Fitting a helical minibinder to a bacterial HEPN domain

A phenylalanine on a short loop is the landmark of this site on a bacterial RiboL-PSP-HEPN domain-containing protein. A second, longer loop offers a 68-residue minibinder both hydrophobic side chains and backbone groups for hydrogen bonding.

Target sequence: MTGLQEMILIDEVILQSKIAQRAAARLKATHDNFDHVETWCSIQSILVAVGNISKILWPIEKYKARGNKLRQLLKVDNNNPISSRKFRNHFVHYDERIEERFETTPKGVYIDLVMNPSLRNSIFNGSILNTNRGYNSSNNSLIFRDEILYLDDVFIALQNIVINCKSY

Starting binder: MKTKREQYEELKDEVARRFFGKEFDDLSDEEALIAESAASQLQVIGNKERMDKAMRYQAKAYNELKAQ

Structure prediction before any mutation:
Amino acid sequence: MTGLQEMILIDEVILQSKIAQRAAARLKATHDNFDHVETWCSIQSILVAVGNISKILWPIEKYKARGNKLRQLLKVDNNNPISSRKFRNHFVHYDERIEERFETTPKGVYIDLVMNPSLRNSIFNGSILNTNRGYNSSNNSLIFRDEILYLDDVFIALQNIVINCKSY
Amino acid sequence: MKTKREQYEELKDEVARRFFGKEFDDLSDEEALIAESAASQLQVIGNKERMDKAMRYQAKAYNELKAQ
């Protein structure tokens, strides 16, 4: 991998981090104005931008050596939680998630796009209600079925990636 | 003119009365989650006739689950 290629990909990590941070600011602003479309727009922007960083540093097997080199250069721990793209995949493959839901529970109540749910965590485990997408502004968390992603933790992990980009 | 927050709260109240026969604050936790989801989806999608149709299916599905 050439020095130019390394610089280009590290610059892309910086750009995607700025996109995610701007989207986080937009997401926070929706807490006050109740603009739910902007809420989901901001969440999707965060997930895509962080996912793009994840793919640069933890690529498919074909580009494993590139990922190893870039993580070494940026001093990124292999256990950094941004290595997981699980929530981005839920949103990108939403159509398949709907198919799976109706294959598993062909009858039953459909819960989606929930804002600040009253009972989000107590009914995950195959309860009569099955939440798909949710967002809780009180703790800045995304919900998908029985999974929770705390966005504050994501941005801490992102800072740990970005901190060494400037020194490269 | 109503704020988006006021609209959201009114939608929750409407779902509670029309589909559960209760005020929103009197709903069970599960009923409240259904009303919250319906209000949130209506505010994003903006089609009340679709929401009304969907809520008839949802209320029926919920009552069937409770009867088990």
């Amino acid at each position: 991998m050439t020095g130019l290629q390394e610089m280009i990909l590290i610059d892309e990590v910086i750009l995607q981090s700025k996109i995610a941070q701007r989207a986080a600011a937009r997401l926070k602003a929706t807490h006050d104005n109740f603009d739910h479309v902007e809420t989901w727009c901001s969440i999707q922007s965060i997930l895509v931008a962080v996912g793009n960083i994840s793919k640069i540093l933890w690529p498919i097997e074909k580009y494993k050596a590139r990922g190893n080199k870039l993580r070494q250069l940026l001093k990124v721990d292999n256990n950094n939680p941004i290595s997981s793209r699980k929530f981005r995949n839920h949103f990108v493959h939403y159509d398949e998630r709907i198919e799976e839901r109706f294959e598993t529970t062909p009858k039953g109540v459909y819960i989606d796009l929930v804002m600040n749910p009253s009972l989000r965590n107590s009914i995950f485990n195959g309860s009569i209600l099955n939440t798909n997408r949710g967002y809780n502004s009180s703790n800045n968390s995304l919900i998908f079925r029985d999974e929770i992603l705390y966005l504050d933790d994501v941005f801490i992990a992102l800072q740990n990636i970005v901190i060494n980009c400037k020194s490269y | 003119m109503k704020t988006k927050r006021e609209q959201y709260e009114e939608l929750k109240d409407e779902v509670a009365r029309r589909f559960f026969g209760k005020e929103f604050d009197d709903l069970s936790d599960e009923e409240a989650l259904i009303a919250e989801s319906a209000a949130s989806q209506l505010q994003v999608i903006g089609n009340k006739e679709r929401m009304d149709k969907a809520m008839r299916y949802q209320a029926k599905a919920y009552n069937e689950l409770k009867a088990q």

Every structure here is predicted, and each verdict on binding is computed from those models rather than measured.

At the start, binder helix 1 gathers K4, R5 and Y8 around the target's phenylalanine, F34. Helix 2 runs along target I111 to V114, and helix 3 rests against target G108 to Y110. Each variant is built on the best design so far, called the template, and compared with it. Residues belong to the binder unless marked as the target's.

1. Problem: What do R5W, L33Y and Q58Y do by adding an aromatic ring to each helix? Solution: Predicted affinity falls sharply. In the template, R5 lies against target F34, L33 nestles among target I111, V114 and L129, and Q58 hydrogen-bonds to the backbone of target Y110. The variant cannot be placed reliably, so crowding by the rings is only a guess.

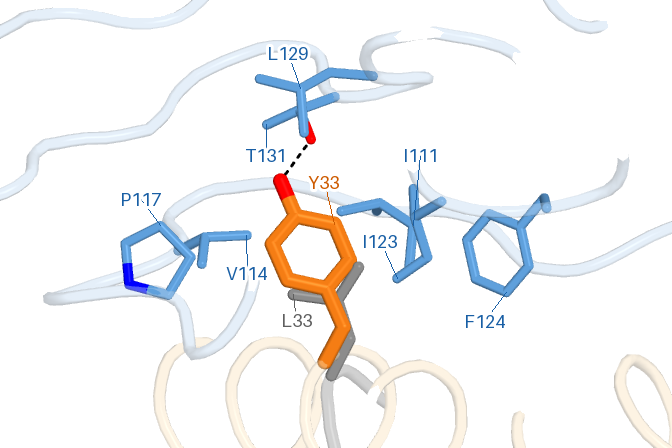
L33Y near target I111, V114 and L129, with the old side chain gray, the new one orange and the target's residues blue. Only one of the repeated predictions is pictured each time, with dashes for its possible hydrogen bonds; a bond that most other predictions lack is treated as absent in the text.

2. Problem: How does the binder fare with the branched side chains of Y8V and Q41I? Solution: The modelled interaction gets weaker. V8 still touches target F34 but no longer reaches target H36. I41 keeps contact with target L113, yet lacks the glutamine's hydrogen bond to the backbone of target D112. Either change could be responsible.

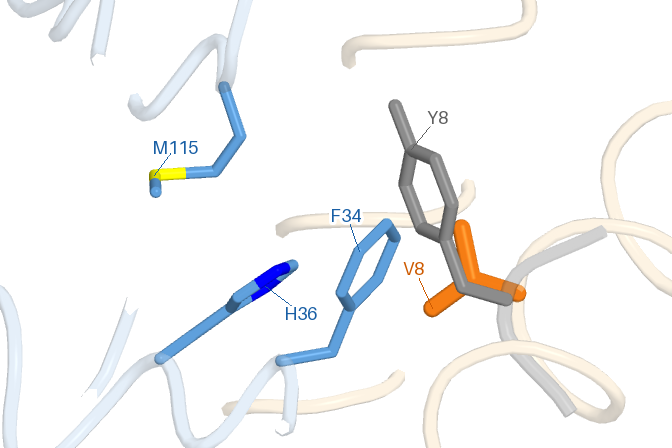
Y8V beside target F34, H36 and M115.

3. Problem: What follows from R5F in helix 1 and Q58W in helix 3? Solution: Predicted affinity drops a long way. F5 stays against target F34, and W58 retains the backbone hydrogen bond to target Y110 while losing its packing there. V44 also parts from target H36. These modest differences do not explain so large a fall.

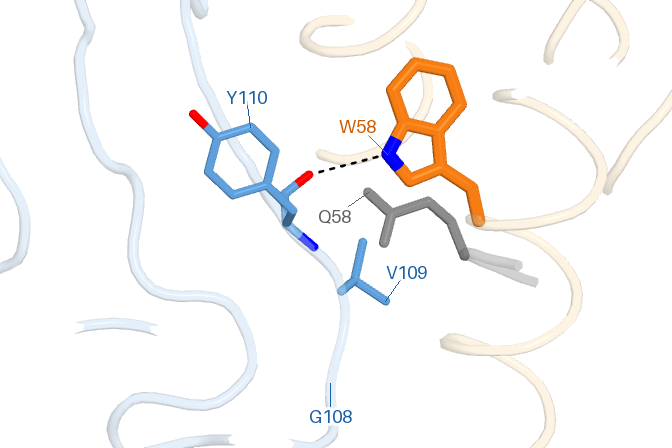
Q58W next to target G108, V109 and Y110.

4. Problem: Which way do K4F, E36L and V44Y move the design? Solution: Toward a weaker modelled interaction. F4 touches target F34 and D35 but cannot form the lysine's salt bridge to the aspartate. L36 trades hydrogen bonding with target S118 for contact with target V114, while Y44 moves from target H36 to target V37 and L113. The new packing apparently fails to repay what is lost.

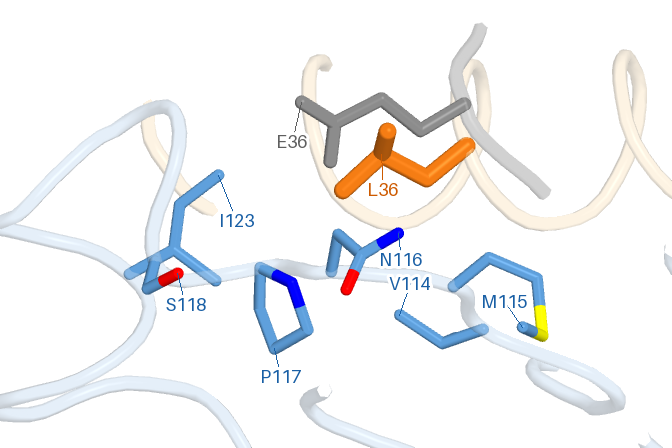
E36L along the target stretch from V114 to S118.

5. Problem: What if K4R, S37I and Y62W enlarge a side chain on every helix? Solution: Predicted affinity falls steeply. The template's small S37 sits against target I111 and hydrogen-bonds to the backbone of target D112, so isoleucine may be a poor fit. With no dependable model of the complex, however, disruption of K4's salt bridge to target D35 or Y62's packing against target V109 is also possible.

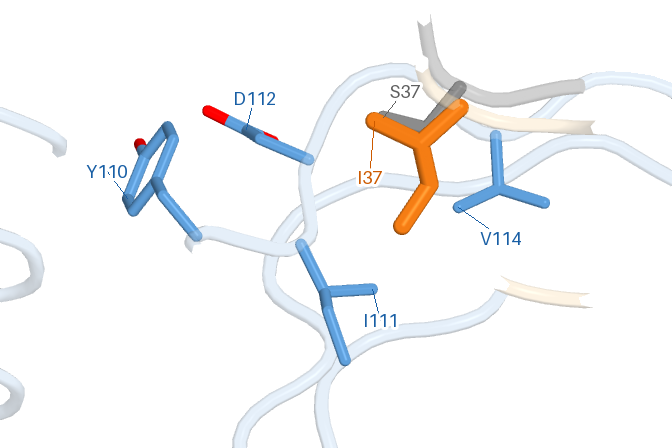
S37I beside target I111 and D112.

6. Problem: What comes of A38G and Q41L, both in helix 2? Solution: The modelled interaction gets stronger, and this variant becomes the template. Neither new residue holds a lasting contact with the target, and position 41 gives up its hydrogen bond to target D112. Elsewhere, R5 gains a hydrogen bond to the backbone of target H31, L33 reaches target N130 and E36 meets target V114, although K4's salt bridge goes. The benefit may be indirect, arising from how the helices settle.

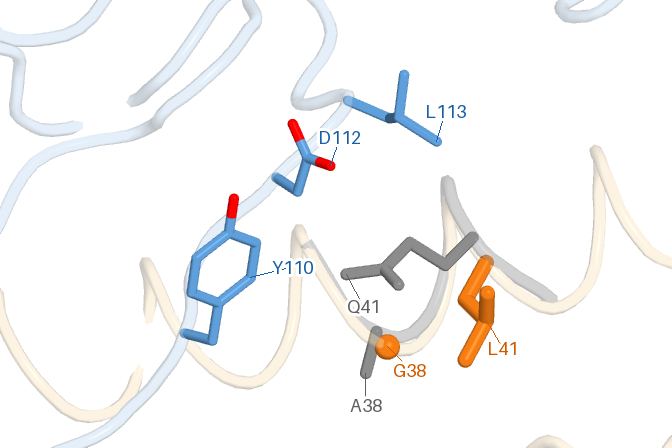
Q41L and A38G near target Y110, D112 and L113.

7. Problem: How does the new template respond to R5M, D29E and I34L? Solution: Its predicted affinity falls. L34 covers target V109 and I111 as isoleucine does, and E29 gains contact with target R120. M5 still leans on target F34 but drops the hydrogen bond to target H31, a plausible cause that this variant does not isolate.

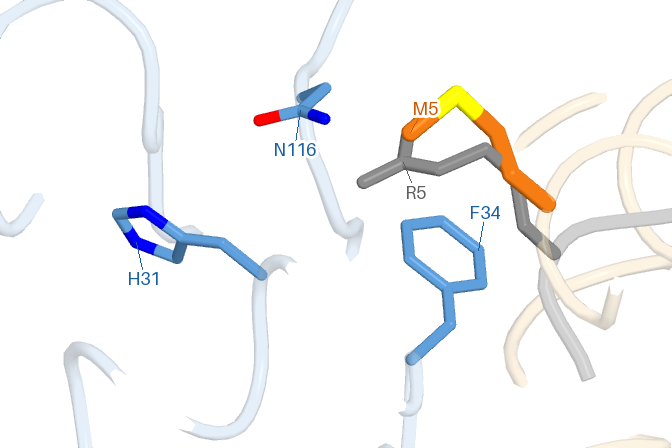
R5M with target H31, F34 and N116.

8. Problem: What is the effect of swapping charges for rings through R5F, E30F and E36W? Solution: A weaker modelled interaction results. The binder shifts, with F30 now against target V109 and I111 instead of target F124 and L129. W36 spreads over target V114, P117, R120 and I123, but the hydrogen bonds from position 36 to target S118 and from position 5 to target H31 disappear. Broader coverage seems not to mean a better fit.

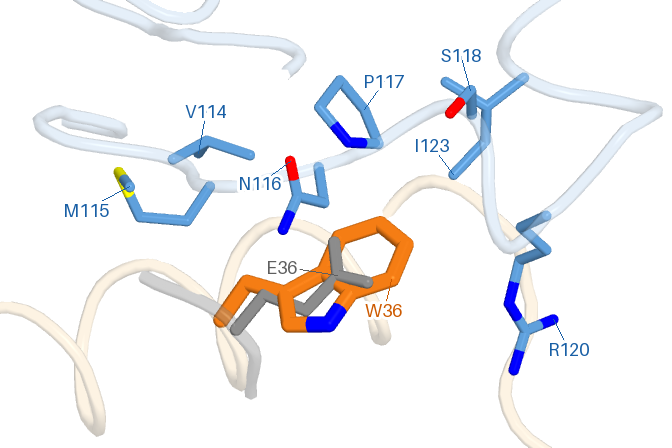
E36W among target V114, P117, R120 and I123.

9. Problem: Where do S37W, V44L and L65M take predicted affinity? Solution: Down. L44 makes fuller contact with target H36, V37 and L113, but W37 loses the serine's hydrogen bond to target D112. M65 exchanges target F124 and N125 for target I128. As with isoleucine earlier, bulk at position 37 may be unsuitable so close to the target's backbone.

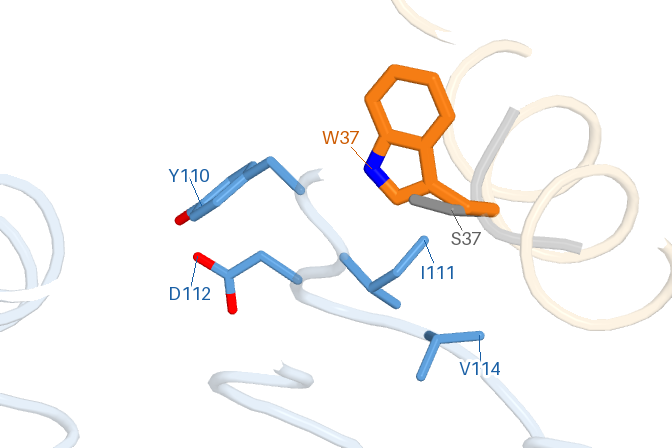
S37W against target I111 and D112.

10. Problem: How do L33V, E36I and S37G, clustered in helix 2, turn out? Solution: The modelled interaction gets much weaker. V33 retains only target I111 from the leucine's hydrophobic surroundings, I36 cannot replace the glutamate's hydrogen bonding to target S118, and G37 merely grazes target D112. Together, the changes probably hollow out the center of the interface.

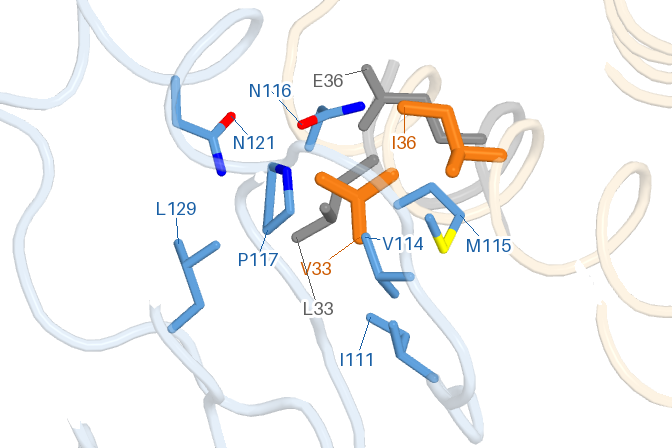
L33V and E36I near target I111, V114 and L129.

11. Problem: What happens when E36L joins A61L and K66H? Solution: There is a large fall in predicted affinity. L36 keeps target V114 but loses target S118. Whereas alanine fits against target G108 and V109, the larger L61 only brushes them, and H66 lacks the lysine's contacts with target F124 and N125. Helix 3 may need a small residue at position 61 to lie close.

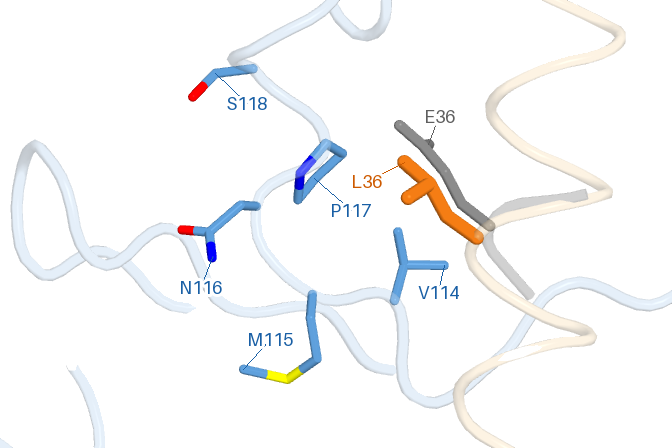
E36L facing target V114, P117 and S118.

12. Problem: Do Y8F, A61F and Q68H alter the modelled interaction? Solution: Yes, it becomes far weaker. F8 preserves the tyrosine's packing with target F34 and H36, and the terminal position 68 has little contact before or after. F61 touches target K107 and G108 but leaves target V109, while E36 loses target V114. Size at position 61 is again a suspect, though unproven.

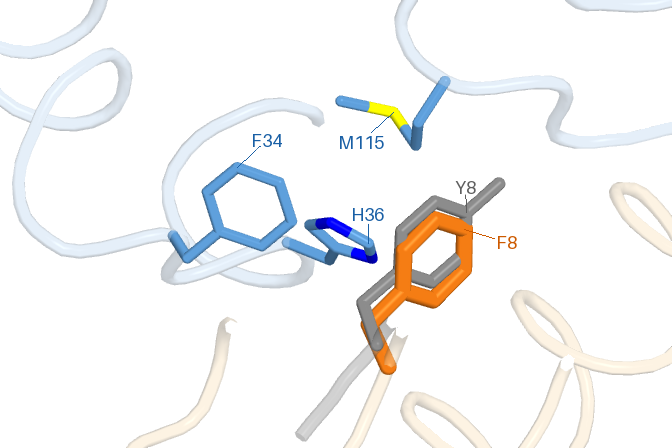
Y8F alongside target F34 and H36.

13. Problem: What do K4F, E30S and Q68S bring? Solution: Predicted affinity falls heavily. F4 has the same partners as the lysine, target F34 and D35, and S68 makes no lasting contact. The clearest local loss is at position 30, where glutamate lies against target F124 and L129 but serine scarcely reaches the latter. That shortening may contribute, as may R5's lost bond to target H31.

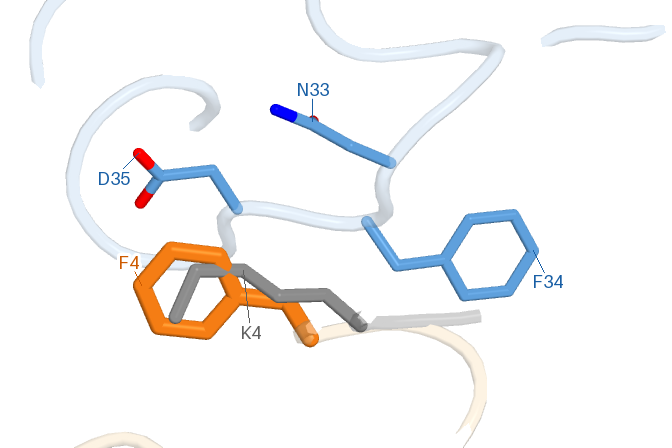
K4F by target N33, F34 and D35.

14. Problem: How does a variant with K4Y, D29I and Q58F compare? Solution: Its modelled interaction is much weaker. No trustworthy arrangement emerges, so only the old contacts offer clues. D29 hardly touches the target, whereas K4 meets target F34 and D35, and Q58 bonds to the backbone of target Y110. A phenylalanine side chain cannot supply that bond.

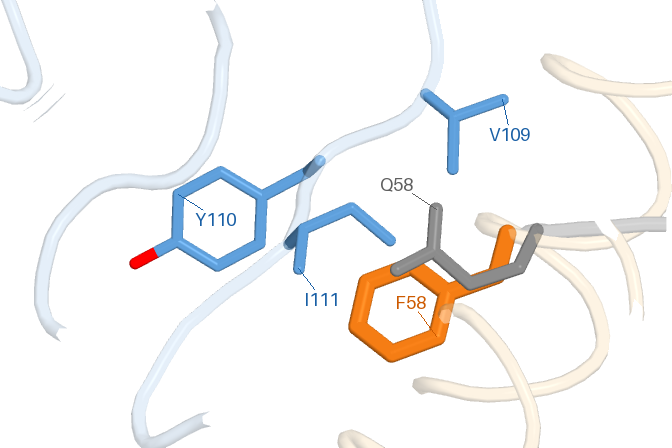
Q58F near target V109, Y110 and I111.

15. Problem: And K4Q, R5M and Q58I, which introduce no rings? Solution: Predicted affinity plunges. The binder's placement is uncertain, leaving the new contacts unknown. The changes remove positive charge near target D35, along with side chains suited to bonding with the backbone at target H31 and Y110, and any of these losses could matter.

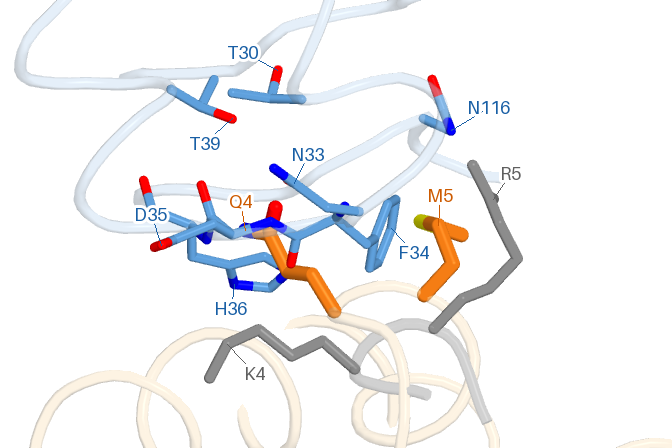
K4Q and R5M near target F34 and D35, with the variant laid onto the template's pose.

16. Problem: What is the result of K12L, Q43M and Q58N? Solution: Predicted affinity rises, and all three changes pass into the template. The shorter amide of N58 keeps the backbone hydrogen bond to target Y110 and the packing against target V109. M43 rests on target H36 as glutamine does, L12 stays off the interface, and E36 loses its backbone bond to target S118. No new contact accounts for the gain.

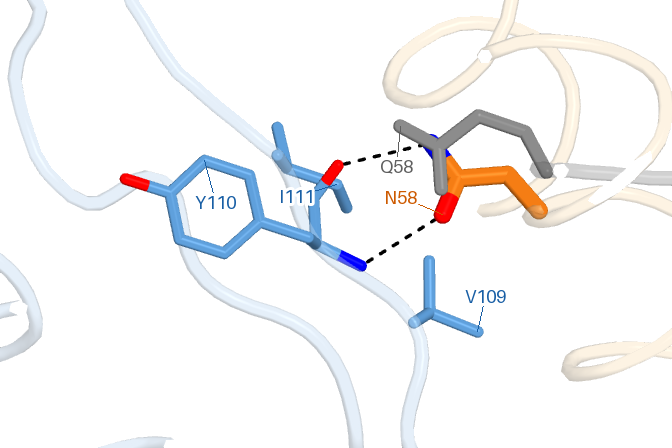
Q58N beside target V109, Y110 and I111.

17. Problem: What difference do Y8H and E36M make? Solution: The modelled interaction is essentially unchanged, so the template stays. H8 holds target F34 but lets go of target H36. In this template E36 simply packs against target V114, a job that methionine's flexible, nonpolar chain also does.

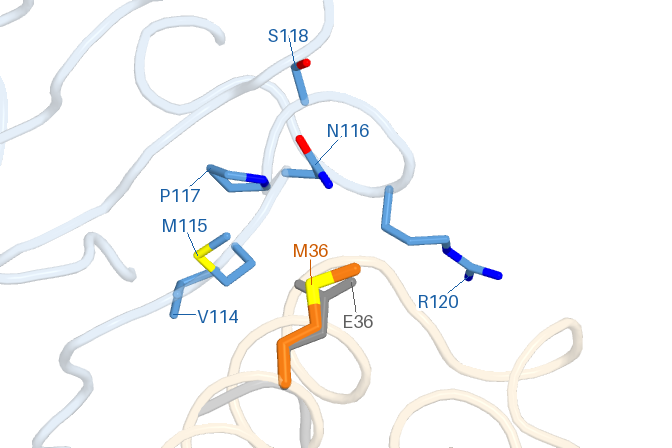
E36M near target V114, S118 and R120.

18. Problem: What if E36M comes with V15L and A32Q instead? Solution: The modelled interaction gets stronger, and the changes are kept. Q32 hydrogen-bonds to target R120, where alanine has no lasting contact, and M36 now lies against that arginine as well as target V114. L15 does not engage the target. Joint contact with the arginine is a reasonable explanation, although no change is tested alone.

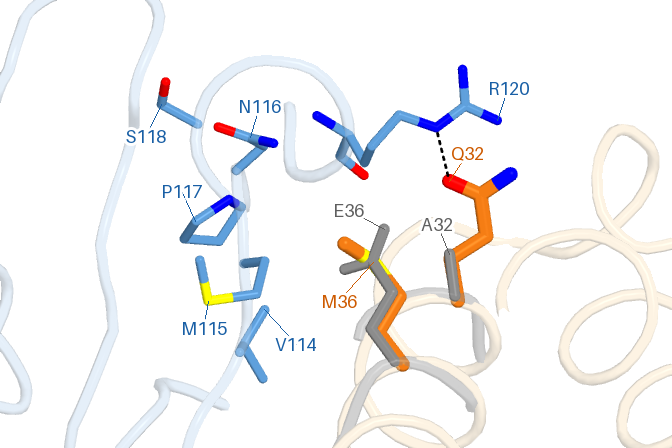
E36M and A32Q with target V114 and R120.

Variant 18 is the best design overall, with far higher predicted affinity than the start. It carries K12L, V15L, A32Q, E36M, A38G, Q41L, Q43M and Q58N.

Final binder: MKTKREQYEELLDELARRFFGKEFDDLSDEEQLIAMSGASLLMVIGNKERMDKAMRYNAKAYNELKAQ

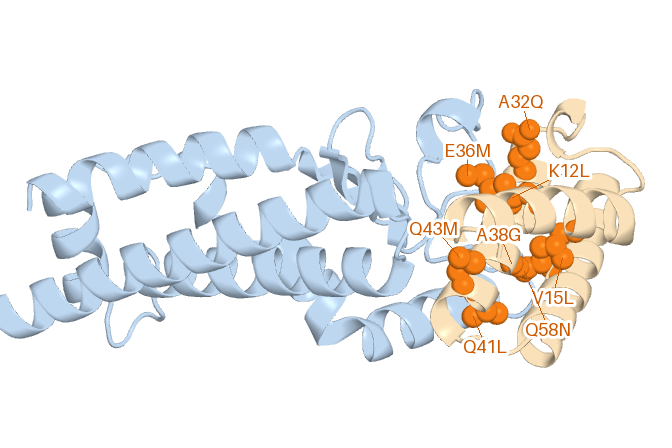
The final complex, with the target pale blue, the binder pale orange and side chains that differ from the start as orange spheres.

The predictions favor a binder whose helix 2 carries the center of the interface. Aliphatic L33 and I34 cover target V109, I111, V114 and L129, while small, polar S37 and S40 bond to the backbone of target D112 and L113. An amide at position 32 and a flexible methionine at 36 suit target R120. On one flank, long, basic K4 and R5 join aromatic Y8 around target F34, with M43 against target H36. On the other, the models favor a small residue at 61, an amide at 58 for the backbone of target Y110, and hydrophobic packing from Y62 and L65.

The same predictions argue against rings at positions 5 and 58, bulk at 37 and 61, and shorter side chains at 30 and 33. These cautions are inferred from changes made in groups, but they suggest that added hydrophobic surface is usually a poor substitute for a close fit along this target's backbone.